# Mutating a minibinder against a Methylosinus HPt domain-containing protein

Our target is an HPt domain-containing protein from Methylosinus.

Target sequence: MSPEWRAELETFSKMSTDGRIAWCGRAILALTILARGTYLAGTDDVVDPPRLRRFNELTHRIAGRQAAIDMDEATIESFFALVGASTDELGVSAALLEQLRSCAGG

Starting minibinder: MSRRSSRERRRRAREIKREILERLKRLEREVARELERRGDDDDDEDARELRLILRLLRDMIRIVRDADPDFIQFVSGLIYAFISFLLSIARRLR

Predicted starting complex, target first:
């Protein structure tokens, strides 16, 4: 897990339930916005290329996990390792972290 | 790709966007109704969560409403995960 994602994990672990809900919802919103850039970089006729299908598969696992709100420390670490690795594979890791940090500071 | 296949693909994308928008709006109405039932008690933690859920729903509705149907079809799995996530939280608060 990258140092940036470990720092985000530590921040998430200190959040209230409301904070964790906000984090998860905003992460999915940010991924939706970032997916537009990936979609446009392909072509208008490419509906479901392998990378974009992988994006949907990984983000569905990440974003749909209710357990992120009520997870113990080991499960939270596994969840963040998955999110970090998945978004690194898709090339959107730094952009997602920036979106999440920007909103927290703002 | 034939002209018929292109028309069918576009029609399917418009149907998926319409269905997703309907599901988002349905959940928005349910959360808004629950908030009205609870009133504006600032000390109610459940009401705070419902207000947060409502804000997230309204943001996604805006994104979906303004986007191309083909893009919405592309991200449909992500949006269904968003709906499932928020629905599970809203049901926990009942």
């Amino acid at each position: 897990m990258s140092p940036e994602w470990r720092a985000e994990l530590e921040t998430f672990s200190k959040m209230s339930t409301d904070g964790r809900i906000a984090w998860c919802g905003r992460a999915i919103l940010a991924l939706t916005i970032l997916a537009r850039g990936t979609y446009l970089a392909g072509t208008d006729d490419v509906v479901d290329p392998p990378r974009l299908r992988r994006f949907n598969e990984l983000t569905h696992r990440i974003a749909g996990r209710q357990a992120a709100i009520d997870m113990d420390e080991a499960t939270i670490e596994s969840f963040f390792a998955l999110v970090g690795a998945s978004t690194d594979e898709l090339g959107v890791s730094a952009a997602l972290l920036e979106q999440l940090r920007s909103c927290a500071g703002g | 790709m034939s002209r018929r296949s292109s028309r069918e693909r576009r029609r399917r994308a418009r149907e998926i966007k319409r269905e997703i928008l309907e599901r988002l709006k349905r959940l928005e109405r349910e959360v808004a109704r629950e908030l009205e039932r609870r009133g504006d008690d600032d000390d109610d933690e459940d009401a705070r969560e419902l207000r947060l859920i409502l804000r997230l729903l309204r943001d996604m509705i805006r994104i979906v409403r303004d986007a191309d149907p083909d893009f919405i079809q592309f991200v449909s799995g992500l949006i269904y995960a968003f709906i499932s996530f928020l629905l599970s939280i809203a049901r926990r608060l009942r």

The structures and effects we discuss are computed by a structural model, so they are plausible predictions that no measurement has verified.

## G77L and L78F

We begin with G77L and L78F, in the binder's third helix, and they are predicted to destabilize the complex severely. In the parent, our best design so far, G77 grazes target H60, while L78 rests against target L31, T32 and T59. The variant has no reliable binding pose, perhaps because the added bulk holds the helix off the target. We keep the starting design.

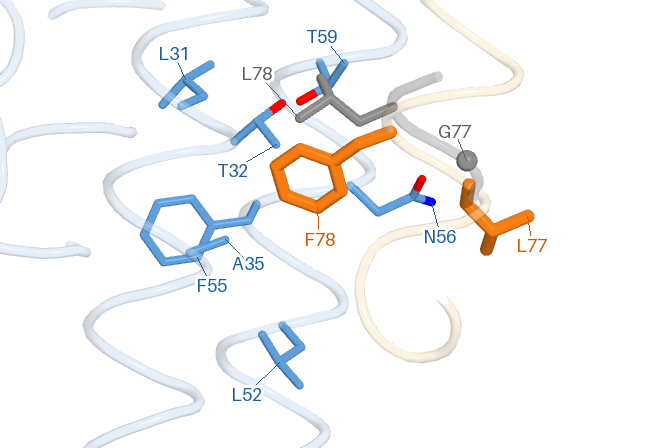
L78F and G77L near target L31, T32 and T59, with old side chains gray, new ones orange and target residues blue. In every panel, a dashed line is a polar contact in that particular model; a bond that most other predictions lack is treated as absent in the text.

## M60V and F74Y

With M60V and F74Y, the design ranks far lower. The parent's M60, in helix 2, lies against target L29 and T32. Its F74 meets target Y39 and L52 and has a backbone hydrogen bond to target N56. Valine may be too short to replace methionine, but the variant cannot be placed confidently and neither mutation can be singled out.

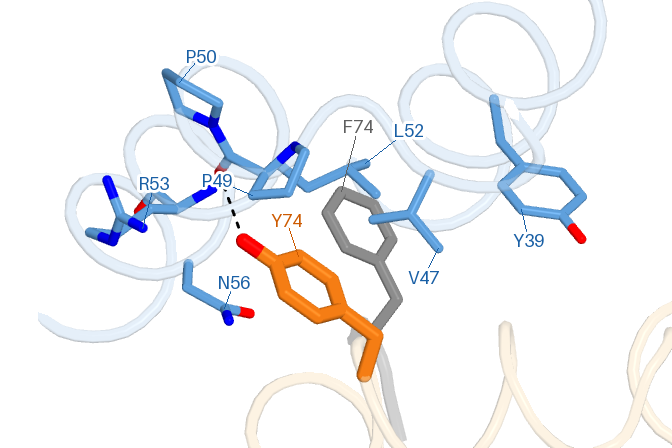
F74Y beside target Y39, L52 and N56.

## F74V and L78T

F74V with L78T is predicted to be tolerated, ranking about level with the parent. Binder V74 gives up target Y39 but keeps L52 and N56. Binder T78 trades packing against target L31 and T32 for hydrogen bonds to N56 and T59, which may offset the loss. With no clear gain, the parent stays.

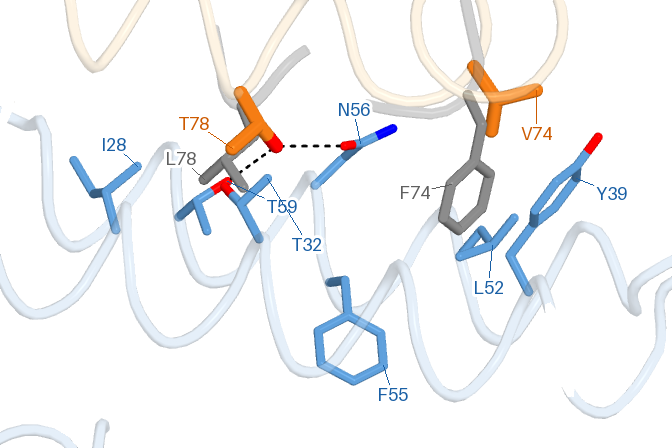
L78T and F74V among target Y39, L52, N56 and T59.

## E49D and L56I

In helix 2, E49D and L56I are predicted to be very damaging. The binder shifts, and its residue 56 now reaches target R26 and L29 as well as G25. But consider the charges around target D18: binder D49 remains close, binder D46 approaches, and the salt bridge from binder R48 breaks. Repulsion between acids plausibly outweighs the extra packing.

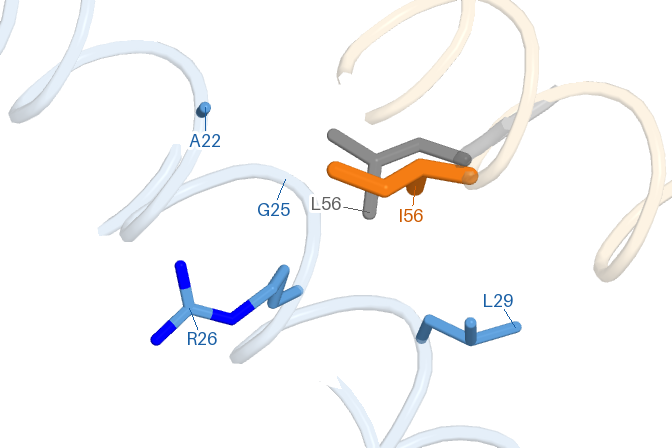
L56I near target G25, R26 and L29, with the old binder laid onto the new pose.

## I63L and V75L

The variant carrying I63L and V75L ranks lower. Binder L63, in helix 2, keeps target I33 and adds T32. In helix 3, L75 settles against target A35 and L52, where valine only brushed the surface. The contacts don't explain this result, a reminder that more packing need not mean a better design.

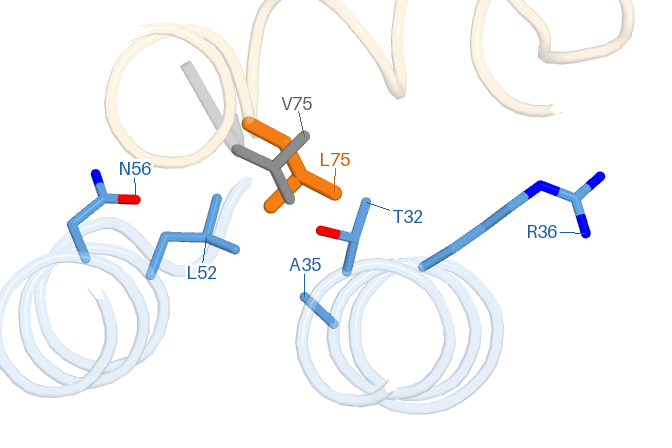
V75L facing target T32, A35 and L52.

## D70T and L78V

D70T and L78V leave the ranking essentially unchanged, so we retain the parent. Binder residue 70 only skims target Y39 in either form. Binder V78 lets go of target L31 and T32 and sits against N56 and T59. As with threonine, this suggests that position 78 can do without leucine's reach.

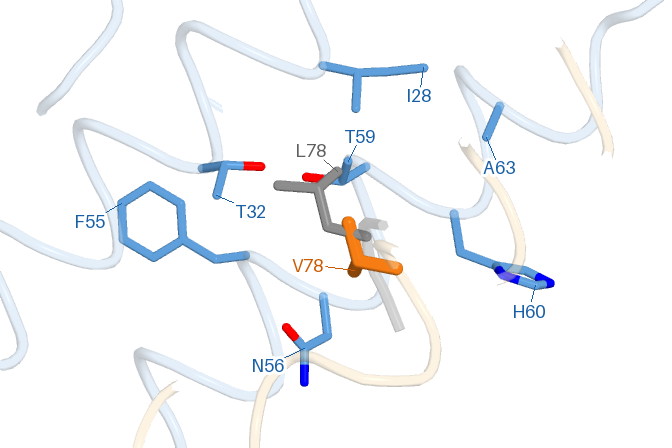
L78V near target T32, N56 and T59.

## G77V and F85Y

Together, G77V and F85Y are predicted to destabilize the complex. Binder V77 finds no lasting partner. Farther along helix 3, the parent's F85 nestles among target I21, C24 and I69, whereas Y85 rests against target A63 instead. That nonpolar pocket may be a poor home for a hydroxyl group, though valine could also contribute.

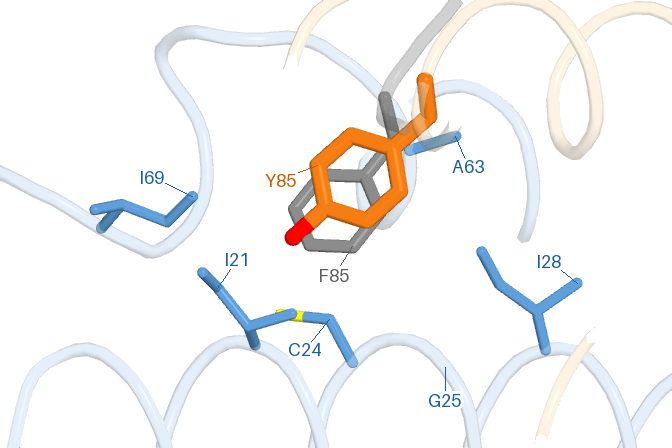
F85Y among target I21, C24, A63 and I69.

## F71R and F74Y

Pairing F71R with F74Y gives a variant that ranks far lower. Near the start of helix 3, the parent's F71 lays its ring against target A35, R36 and Y39. Arginine replaces that flat, nonpolar surface with a flexible, charged chain. This could be why no dependable pose emerges, although position 74 changes too.

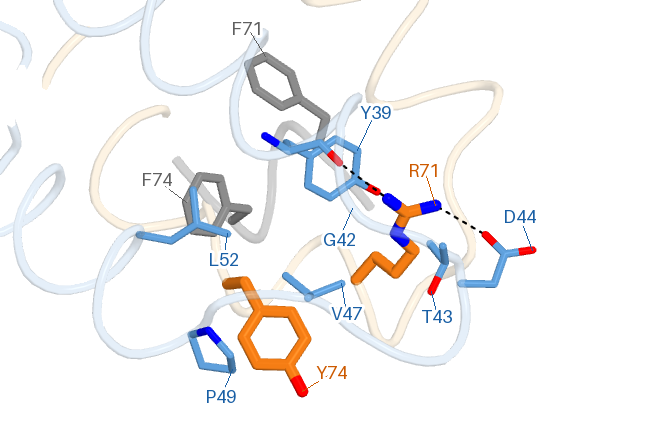
F74Y and F71R near target Y39, V47 and L52.

## F82Q and F85I

F82Q and F85I are predicted to be highly damaging. In the parent, these rings sit about a helical turn apart, F82 against target I28 and F85 against target I21, C24 and I69. Making one polar and the other smaller probably uncovers this hydrophobic patch, and the model finds no convincing placement for the binder.

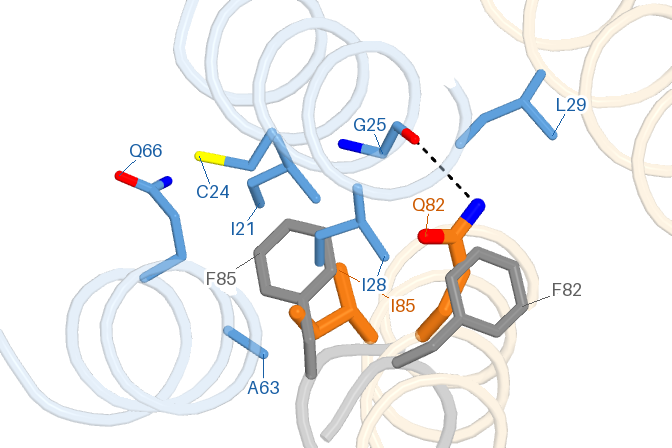
F85I and F82Q beside target I21, C24 and I28.

## Q73H and F74Y

Q73H and F74Y are predicted to stabilize the complex. Binder residue 73 has no consistent target contact before or after. Binder Y74 preserves phenylalanine's contacts and extends to target V47 and P49. Nearby, binder D68 meets target Y39, and binder L78 gains packing and a backbone hydrogen bond with target N56.

Tyrosine's longer reach is a reasonable explanation, though it is not isolated here. The earlier losses with F74Y may therefore owe more to M60V and F71R. This variant becomes the parent.

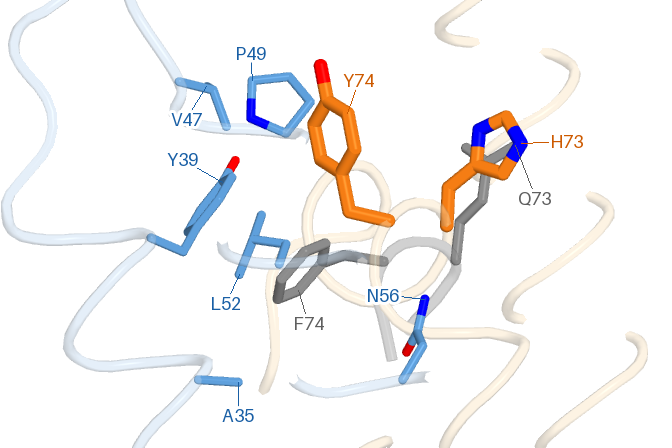
F74Y and Q73H with target Y39, V47, P49 and L52.

## D66Y and F71I

Adding D66Y and F71I is predicted to destabilize the complex greatly. The parent's D66, in helix 2, has only glancing contact with target R36, while its F71 lies against target A35, R36 and Y39. Losing that ring seems the likelier cause, but we have no trustworthy pose in which to check.

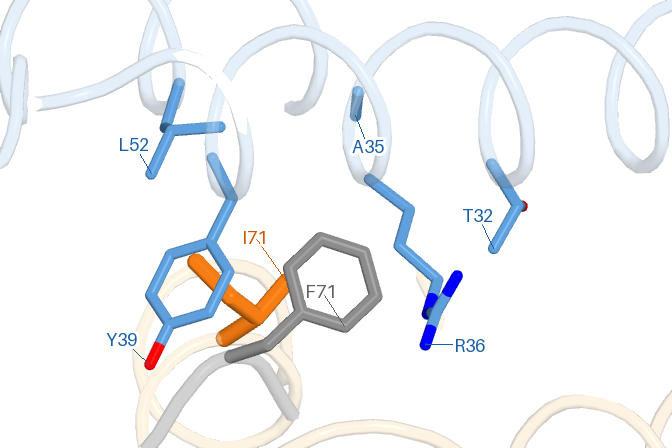
F71I near target A35, R36 and Y39, with the variant laid onto the parent's pose.

## F71M and Y74F

With F71M and the reversal Y74F, the design ranks far lower, and its placement is uncertain. The reversal removes the tyrosine that reaches target V47 and P49. Since the starting design docks with F74, we might suspect that methionine, although hydrophobic, cannot stand in for the ring at binder position 71.

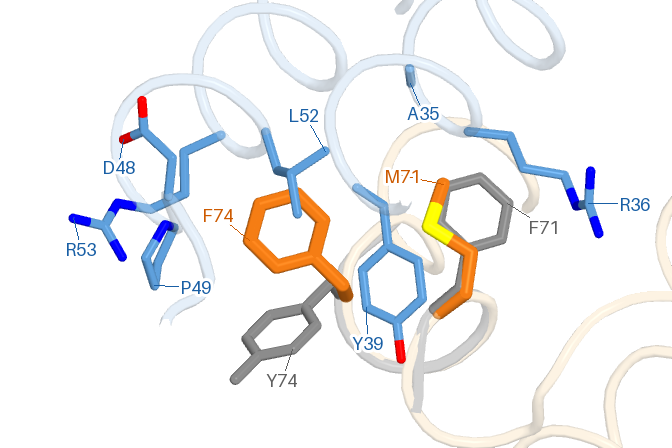
Y74F and F71M near target Y39, P49 and L52, with the variant laid onto the parent's pose.

## V75L and A81M

V75L with A81M is predicted to be severely damaging. Binder L75 only brushes the target, while residue 81 moves from target T59 and H60 to H60 and A63. Meanwhile, binder Y74 loses target Y39, and binder G77 loses the backbone hydrogen bond it makes to target H60 in this parent. The long methionine may disturb a closely fitting stretch of helix 3.

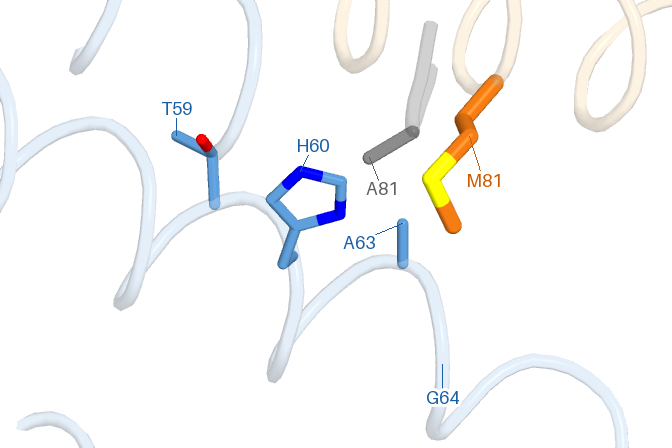
A81M facing target T59, H60 and A63.

## F71W and F82I

The F71W and F82I variant ranks much lower and yields no credible pose. Tryptophan may be too large for the site beside target A35, R36 and Y39, and isoleucine may not cover target I28 and L29 as binder F82 does. Either or both could be responsible.

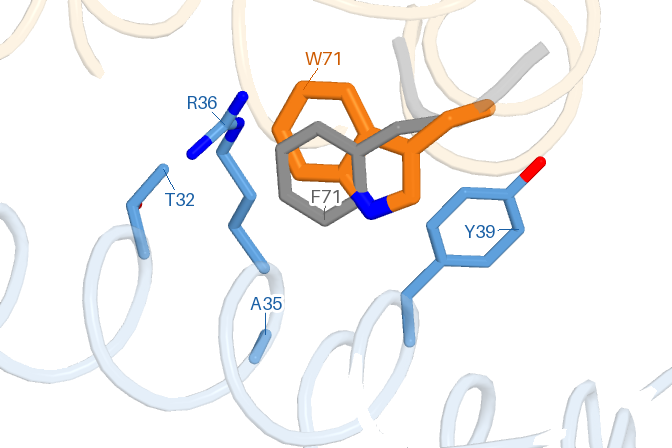
F71W beside target A35, R36 and Y39.

## G77P and L78G

G77P and L78G are predicted to be advantageous. Binder P77 leans against target N56, replacing glycine's backbone hydrogen bond to target H60. Binder G78 sheds leucine's packing but keeps the backbone hydrogen bond to target N56, and binder F85 gains target Q66.

Proline and glycine usually weaken helices, so this is surprising. One reading is that removing the side chain at 78 lets the helix sit more snugly, with proline supplying compact packing. Both mutations go forward in the new parent.

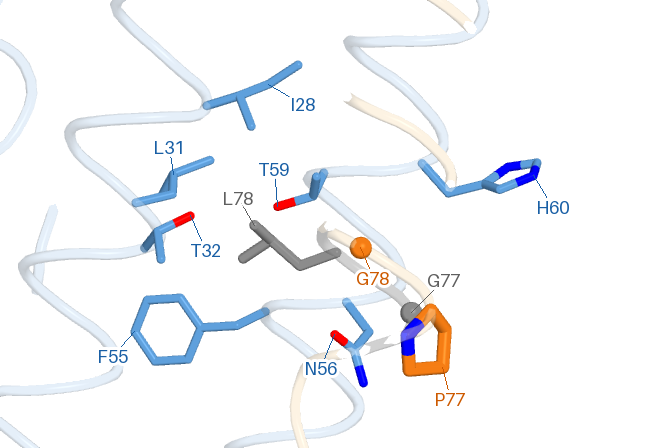
L78G and G77P near target N56, T59 and H60.

## E49Q and F82L

E49Q and F82L are predicted to destabilize the complex strongly. Binder Q49 still touches target D18 without the like charge, which should help. However, binder L82 keeps target I28 while losing L29, and binder L52 parts from target I21. The lost hydrophobic coverage seems to cost more than the charge relief returns.

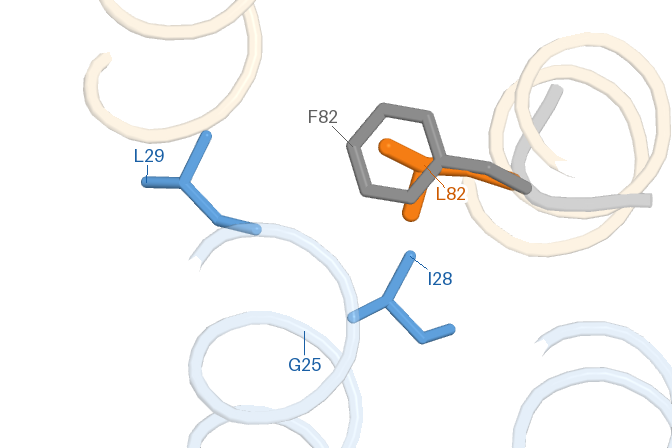
F82L against target G25, I28 and L29.

## F85K and R92I

Combining F85K with R92I ranks the design far lower. Binder K85 hydrogen-bonds to the backbone of target A63 but loses C24 and Q66, while binder I92 lacks even arginine's faint contact with target I21. The pose shifts, separating binder Y74 from target Y39. A charge is probably unwelcome in the largely nonpolar site around position 85.

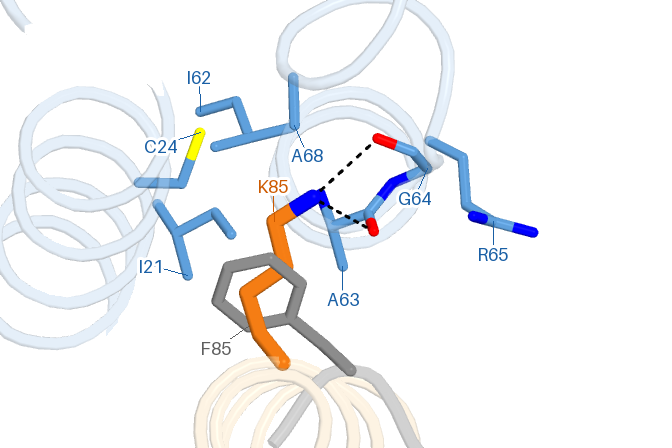
F85K among target I21, C24 and A63.

## L56A and F71V

L56A and F71V are predicted to be very damaging, and no reliable pose remains. Both shrink binder side chains: L56 normally meets target G25 and R26, and F71 meets target A35, R36 and Y39. The result fits a need for phenylalanine at 71, though alanine may share the blame.

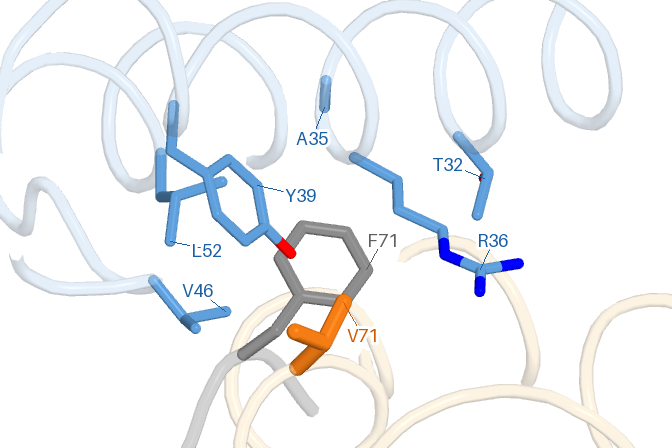
F71V beside target A35, R36 and Y39.

## L56N and H73A

With L56N and H73A, the design ranks higher, and we keep both. The pose shifts, and binder N56 lies against target R26 and L29, while binder residue 73 still has no steady partner. Binder Y74 gains packing with target N56, F82 with target G25, and F85 with target I28. Binder E49 leaves target D18, and binder L52 leaves target I21.

The benefit may come from better seated rings and less repulsion, but we cannot assign it to either mutation alone.

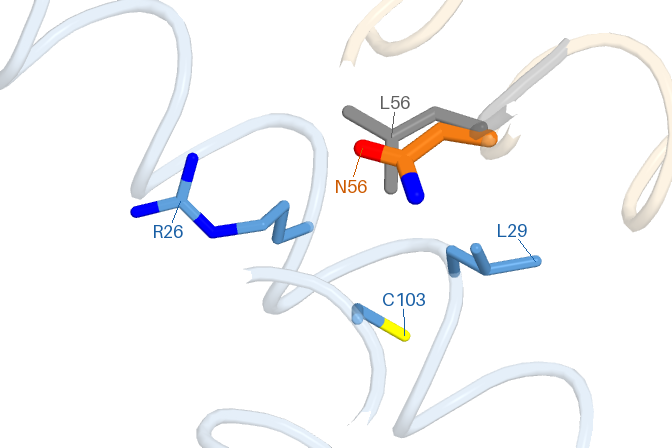
L56N near target R26, L29 and C103, with the old binder laid onto the new pose.

## L56N, Q73A, F74Y, G77P and L78G together

That last variant is the best overall. It carries these mutations relative to the start, ranks far higher, and has a confidently predicted interface.

Final sequence: MSRRSSRERRRRAREIKREILERLKRLEREVARELERRGDDDDDEDARELRLILRNLRDMIRIVRDADPDFIAYVSPGIYAFISFLLSIARRLR

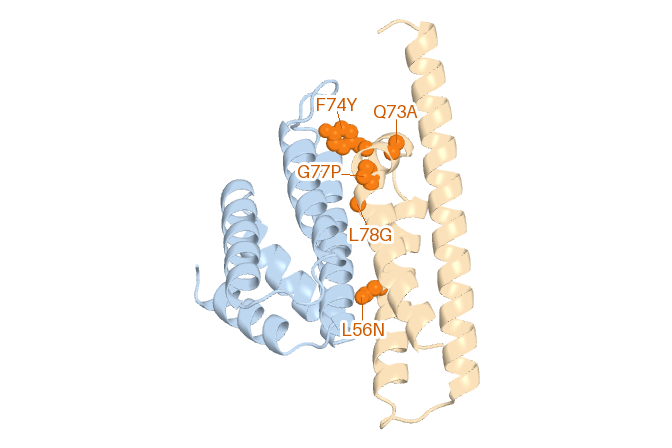
The whole final complex, with the target pale blue, the binder pale orange and side chains that differ from the start as orange spheres.

So what does this target want? The predictions favor a row of aromatic side chains along binder helix 3: F71 against target A35, R36 and Y39; Y74 against target P49, L52 and N56; F82 over target G25, I28 and L29; and F85 among target I21, C24, I28, A63 and Q66. Every variant replacing F71, F82 or F85 ranks lower, although each also carries another mutation.

Between the rings, the predictions favor compact binder residues, with P77 and G78 as a pair and alanine at 81. Helix 2 supplies nonpolar M60 and I63 over target L29, T32 and I33, and accommodates asparagine at 56. At the edges, binder D68 hydrogen-bonds to target Y39, I89 covers target I21, and R92 forms a salt bridge with target D18.

Finally, the predictions argue against bulky side chains at binder positions 77, 78 and 81, polar or charged replacements for the interface phenylalanines, and acidic residues crowding target D18.